Interviewer: The target is a CHC2-type zinc finger protein from Rhodanobacteraceae: MRGPSGIDVEVSAPVRCATPLDVVLCRLVGARPSANGWRADCPVGHSSRGSLSICERDDGAVMLHCFAGCSAADVVASAGLTLANLFPSRPRNDSPEDRRAARAAFRSAAWGAALGVLAMESTVIEIAAETIARGEPMTPDDMGRVHLATNRIRDAREVLHGR

The starting design is an 80-residue minibinder: MKKSKRIKIAEAGSKNSKESFFIELTESGRLKYYIEMSNSSGSMVIKLKDEDEMFDLMYRVGVSFEDLIKAYKKFFKLLQ

Predicted structure:
């Protein structure tokens, strides 16, 4: 018999840094245990207290839910966290060179999508500019479509330029 | 154009601790990136800022190198 239970004693690996749960709870106000994990005040800052539910998965990752309906992205950002903070670190078998190549491929695909958006939305802007140049009126619907087009162009440009 | 087009491009984890990564092309032509985290009880969806954050999370959660390579090919299918 190798242990009290009649099986080999399993030694838990030490945690080399704070667990994702530790990191998350440190950033929250009013954190306290509950039946299914933890409760805390939502960092978005709405008036409901104790509205944030926090649970730890079996793998050590953290899941969040705000009963007031806040998005998880807003909760994480408002707590000063990154999404990576929700996940434990995991070893990998690939090289830094392999990572760079895969990232470059994925980014190129996103750039292709951004270029498609620019092509489509720039046509809308051209039509609007021609309408104005001819002295023709722009309806409220036309102005709405132009605003949408400019927002999409800005988003696409950020993908392309922000490199 | 359909209301939206969404594909799962990668996943990682196990039956009770799973991540799935999605790209969605909205009716308006905007790309959205998000992760769905799940356990035995439910799931949580988080919208991602951009393709770099999506890649960094796919890498963080242990998506294999082969699946990272295949992920961009699925992206092109969404855009066709």
């Amino acid at each position: 018999m190798r242990g009290p239970s009649g099986i080999d004693v399993e030694v838990s690996a030490p945690v080399r840094c704070a667990t994702p749960l530790d990191v998350v709870l440190c950033r929250l106000v009013g954190a306290r245990p509950s039946a299914n994990g933890w409760r805390a005040d939502c960092p978005v800052g709405h008036s409901s207290r104790g509205s944030l539910s926090i649970c730890e998965r079996d793998d050590g990752a953290v899941m969040l839910h705000c009963f007031a309906g806040c998005s998880a992205a807003d909760v994480v950002a408002s707590a000063g966290l990154t999404l990576a903070n929700l996940f434990p670190s995991r070893p990998r078998n690939d090289s830094p060179e392999d990572r760079r190549a895969a990232r470059a491929a994925f980014r190129s695909a996103a750039w292709g999508a951004a270029l498609g958006v620019l092509a489509m939305e720039s046509t809308v802007i051209e039509i609007a500019a021609e309408t104005i140049a001819r002295g023709e009126p722009m309806t409220p619907d036309d102005m709405g479509r132009v605003h949408l087009a400019t927002n999409r162009i800005r988003d696409a440009r950020e993908v392309l330029h922000g490199r | 154009m359909k209301k939206s087009k969404r594909i799962k491009i990668a996943e990682a984890g196990s039956k009770n601790s799973k991540e799935s990564f999605f790209i969605e092309l909205t009716e308006s032509g905007r790309l959205k990136y998000y992760i769905e985290m799940s356990n035995s009880s439910g799931s949580m969806v988080i919208k991602l800022k951009d393709e770099d954050e999506m890649f960094d999370l796919m890498y963080r959660v242990g998506v294999s190198f082969e699946d990272l390579i295949k992920a961009y090919k699925k992206f092109f299918k969404l855009l066709q």

Where do they meet?

Designer: No binder here has been made or tested; structures and binding effects alike are predictions. The binder covers hydrophobic patches around the target's Phe87 and Phe106. Arginines flank these, including Arg57, Arg92, Arg99 and Arg103, and an acidic target loop carries Asp58 and Asp59. Each round alters the best binder so far, the incumbent.

Interviewer: Weaker or stronger: the binder with M58D?

Designer: Weaker, by prediction. Met58, in the binder's first helix, rests against target Phe106, whereas aspartate only grazes target Arg92. Trading a hydrophobic contact for a charge is probably costly.

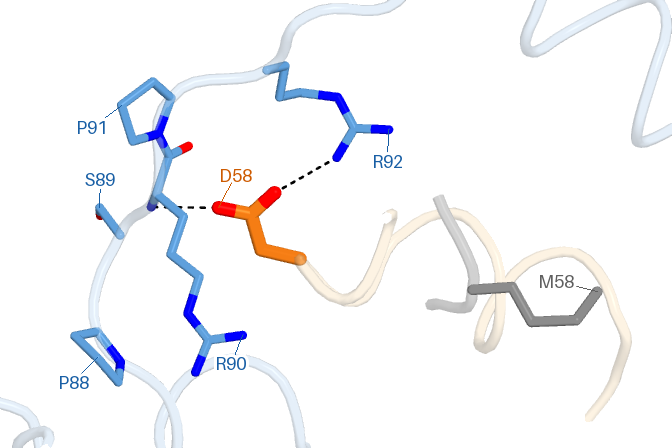
M58D near target Pro88 to Arg92, with the old binder laid onto the new pose, the old side chain gray, the new one orange and target residues blue. Only one of the repeated predictions is pictured each time, with dashes for its possible hydrogen bonds; some don't hold up in repeat predictions, and the text doesn't count them.

Interviewer: With S41K, is binding tightened or loosened?

Designer: Seemingly neither, as modelled. Neither side chain at this loop position keeps hold of the target. The starting design stays.

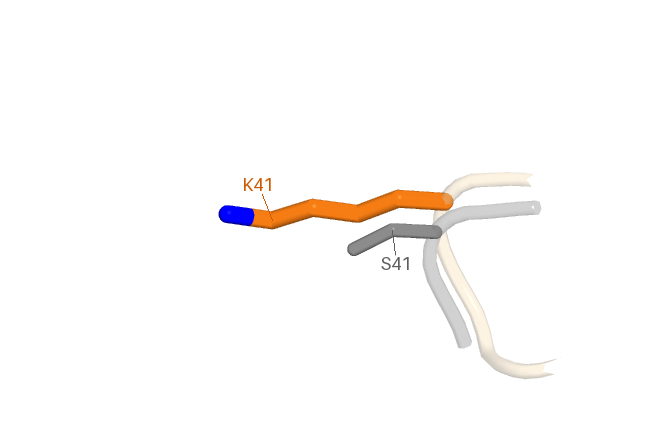
S41K, with no target residue close enough to draw.

Interviewer: Is the variant with S17F, M54F and R60Q a weaker or stronger partner?

Designer: Weaker, the prediction suggests. The binder's Phe17 lies against target Arg57 and Asp58, and Phe54 keeps methionine's contact with target Phe106. In the first helix, Gln60 still reaches target Ala84 but loses arginine's hydrogen bonds to Ser89 and the Phe87 backbone. No single replacement can be blamed.

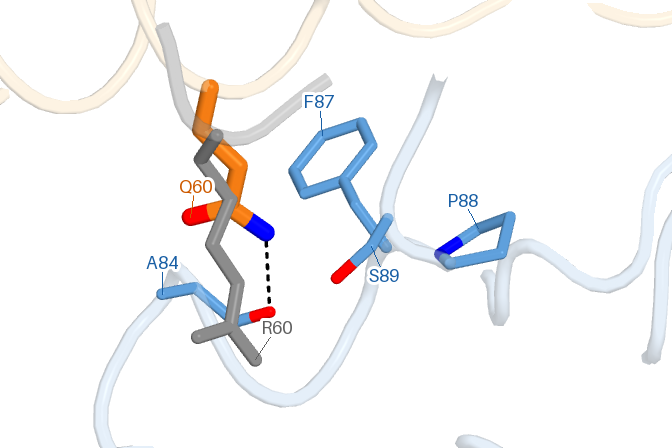
R60Q with target Ala84, Phe87, Pro88 and Ser89.

Interviewer: Are S38L, M44E and R60P together deleterious to binding?

Designer: Yes, they are predicted to be. The binder's Leu38 keeps a backbone hydrogen bond to target Arg57, but strand residue Glu44 largely gives up methionine's contacts with target Met63, Leu64 and Ala72. Pro60 loses arginine's hydrogen bonds and may strain its helix. Either change could contribute.

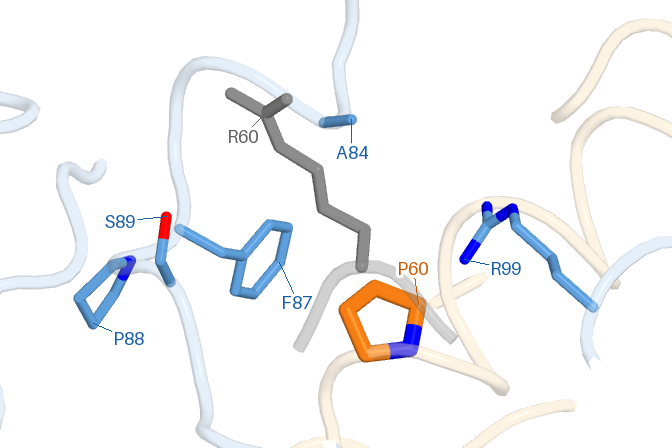
R60P with target Ala84, Phe87, Pro88, Ser89 and Arg99.

Interviewer: Were the binder to carry F76G, how would it fare?

Designer: Likely on par with the incumbent, which stays. Phe76, in the binder's second helix, only brushes target Ala109 in this model, so there seems little contact to lose.

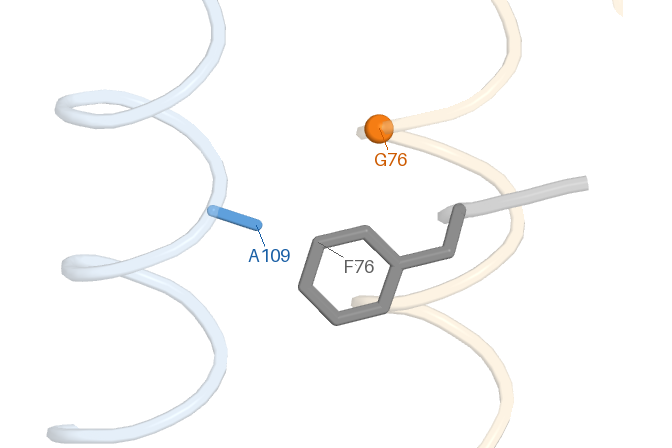
F76G beside target Ala109.

Interviewer: Weaker or stronger: the binder with S17D, R60A and F65L?

Designer: Stronger, as computed, and it becomes the incumbent. The binder's loop residue Asp17 adds hydrogen bonds to the backbone of target Asp58 and Asp59, despite their like charges. Ala60 gives up arginine's hydrogen bonds, and Leu65 meets target Asp94 and Asp98, where phenylalanine met Asp98 and Ala102. The backbone of binder Leu31 also bonds to target Asp155. The new bonds may help, but the credit belongs to the combination.

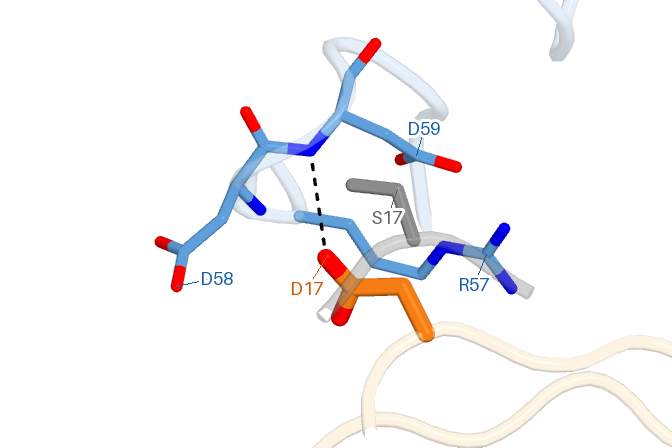
S17D with target Arg57, Asp58 and Asp59.

Interviewer: With G13E, S28N and L57F, is binding tightened or loosened?

Designer: Loosened, by the look of the prediction. In the binder's loops, Glu13 finds no lasting partner and Asn28 keeps a backbone bond to target Asn151. In the first helix, Phe57 retains leucine's contacts with target Leu83 and Ala84 but loses Phe87. The ring may fit poorly, though its effect is not isolated.

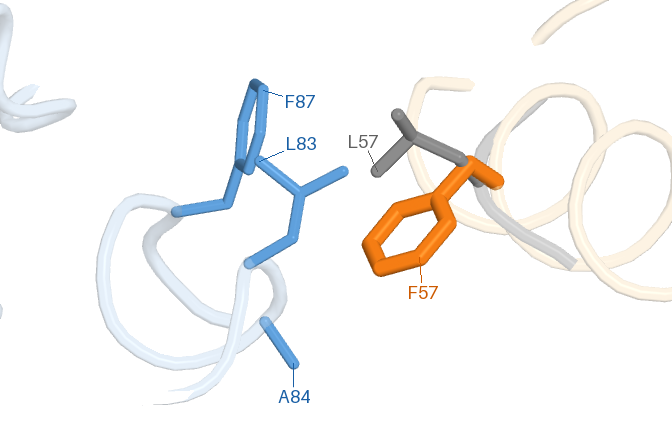
L57F with target Leu83, Ala84 and Phe87.

Interviewer: Is the E19L variant a weaker or stronger partner?

Designer: Weaker, it appears from the model. The binder's strand residue Glu19 forms salt bridges with target Arg57 and Arg90 while touching Phe87. Leucine keeps only the Phe87 contact, which suggests the charge matters.

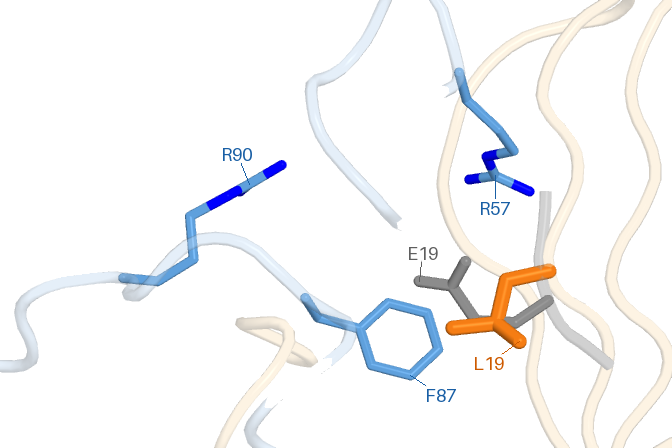
E19L with target Arg57, Phe87 and Arg90.

Interviewer: Is L31Q deleterious to binding?

Designer: No, it is predicted to be neutral, and leucine stays. This strand position bonds to target Asp155 through its backbone, which glutamine also does.

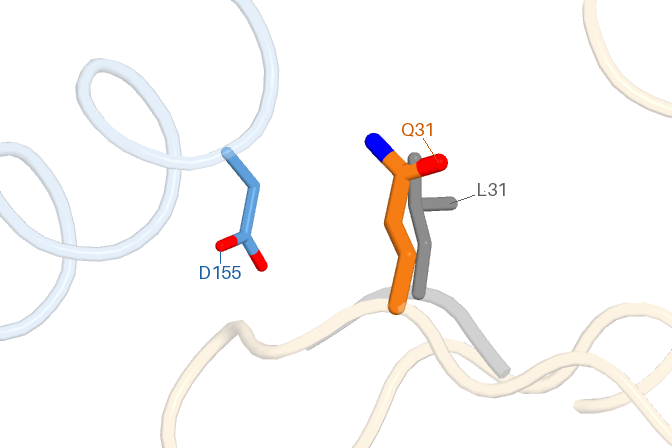
L31Q beside target Asp155.

Interviewer: Were the binder to carry D17E, how would it fare?

Designer: Likely level with the incumbent, as modelled. Glutamate preserves the bonds to the backbone of target Asp58 and Asp59, and its own backbone bonds to Arg57. Meanwhile binder Phe55 loses target Ala102 and Arg103, so gains and losses may cancel. Aspartate stays.

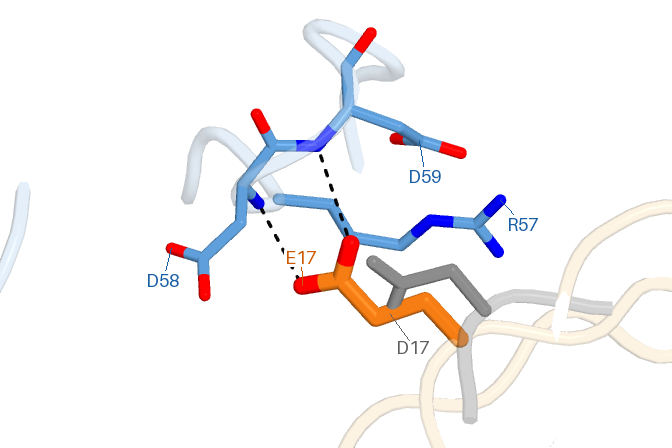
D17E with target Arg57, Asp58 and Asp59.

Interviewer: Weaker or stronger: the binder with E27I, M44I and Y72F?

Designer: Neither, by prediction, so none is kept. Binder position 27 remains peripheral, and Ile44 holds target Met63 while releasing Leu64. Phe72 meets target Phe106, Ala109 and Ala110 just as tyrosine does, hinting that the hydroxyl is dispensable.

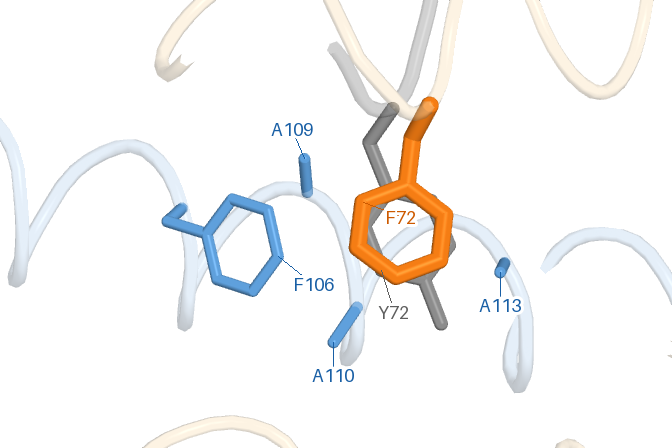
Y72F with target Phe106, Ala109, Ala110 and Ala113.

Interviewer: With V63P, is binding tightened or loosened?

Designer: Loosened, going by the model. This loop position keeps its backbone bond to target Arg92, so the local contact doesn't explain it. Elsewhere, binder Glu19 loses its salt bridge to target Arg90, perhaps because proline constrains the loop.

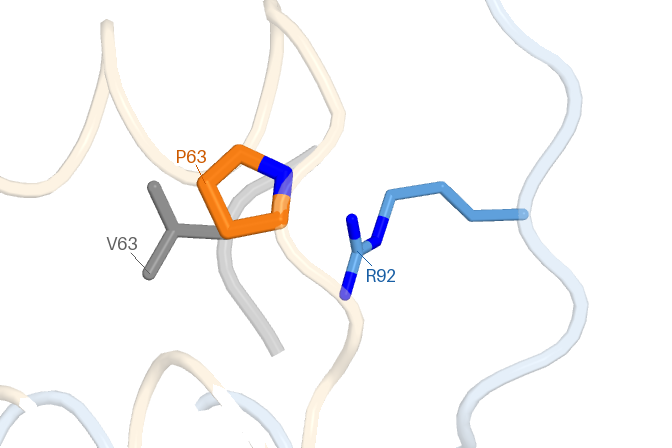
V63P beside target Arg92.

Interviewer: Is the V61D variant a weaker or stronger partner?

Designer: Weaker, the computation suggests. Val61, in the binder's first helix, touches target Phe87 and makes a backbone bond to Arg90. Aspartate exchanges those for a salt bridge with Arg90, which apparently cannot make up for them.

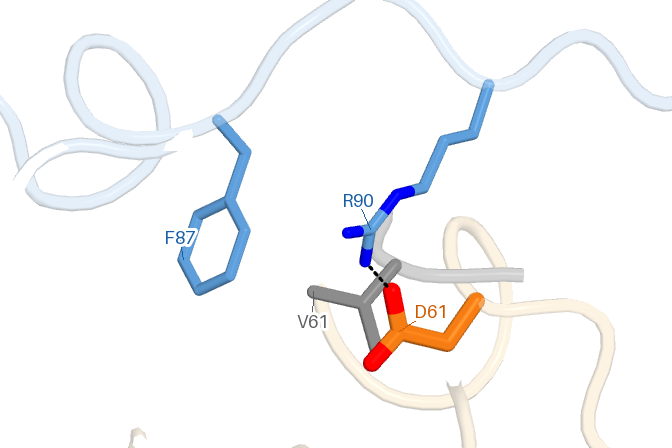
V61D with target Phe87 and Arg90.

Interviewer: Is Y59E deleterious to binding?

Designer: No; it is predicted to be advantageous, and the variant becomes the incumbent. In the binder's first helix, Tyr59 lies against target Arg92, Asp94 and Arg99, hydrogen-bonding to Asp94. Glutamate gives up Asp94, keeps the backbone bond to Arg92 and adds salt bridges with Arg99 and Arg103. An acid plausibly suits this basic patch better.

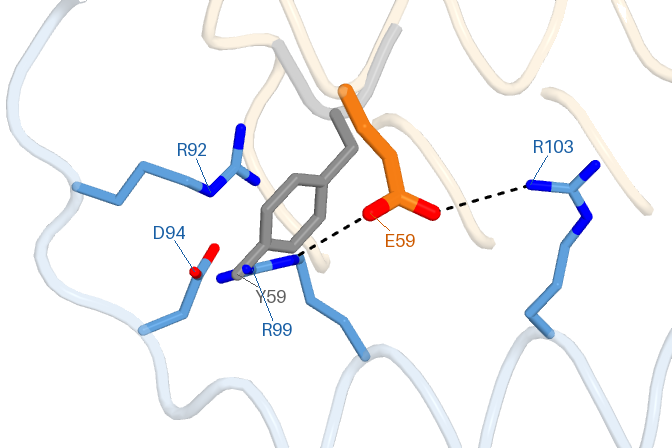
Y59E with target Arg92, Asp94, Arg99 and Arg103.

Interviewer: Were the binder to carry K18S, how would it fare?

Designer: Likely worse than the incumbent, as computed. This strand position's backbone bond to target Arg57 survives, so the cause is unclear. The neighbouring binder Asp17 does shift, losing its bond to Arg57 and regaining those to target Asp58 and Asp59.

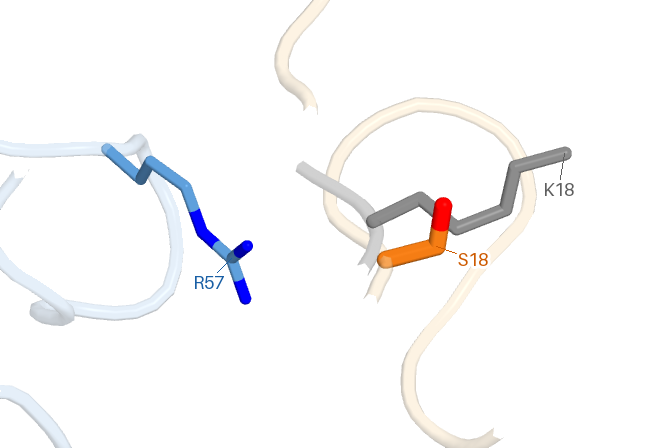
K18S beside target Arg57.

Interviewer: Which design comes out best overall?

Designer: The one carrying S17D, Y59E, R60A and F65L, predicted to bind better than the start and with a confidently modelled interface: MKKSKRIKIAEAGSKNDKESFFIELTESGRLKYYIEMSNSSGSMVIKLKDEDEMFDLMEAVGVSLEDLIKAYKKFFKLLQ

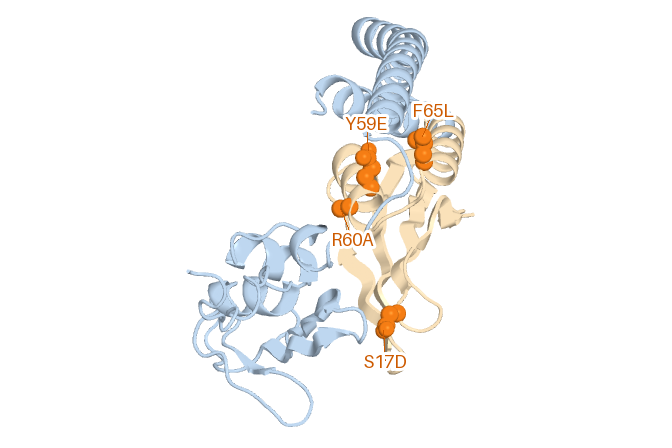
The final complex, with the target pale blue, the binder pale orange and side chains that differ from the start as orange spheres.

Interviewer: What does this target want from a binder?

Designer: The predictions favor hydrophobic cover for its two phenylalanines, with acids facing the nearby arginines. The binder's Ile35, Met37, Leu57 and Val61 surround target Phe87, while its aromatic Phe55, Tyr72, Phe75 and Phe76 meet target Phe106 in the final model. Binder Met44 and Ile46 extend the nonpolar surface toward target Met63 and Leu83.

Among the acids, binder Glu19 pairs with target Arg57 and Arg90, and binder Asp52, Asp56 and Glu59 engage the target helix bearing Arg99, Arg103 and Arg107. Either acid serves at binder position 17. Backbone hydrogen bonds to target Arg57, Arg92 and Asp155 round out the interface.

The predictions disfavor aspartate at binder positions 58 and 61, even when it brings a salt bridge, and leucine in place of the acid at 19. They also disfavor proline at 63 and serine at 18, so keeping a backbone bond does not guarantee that a replacement is harmless.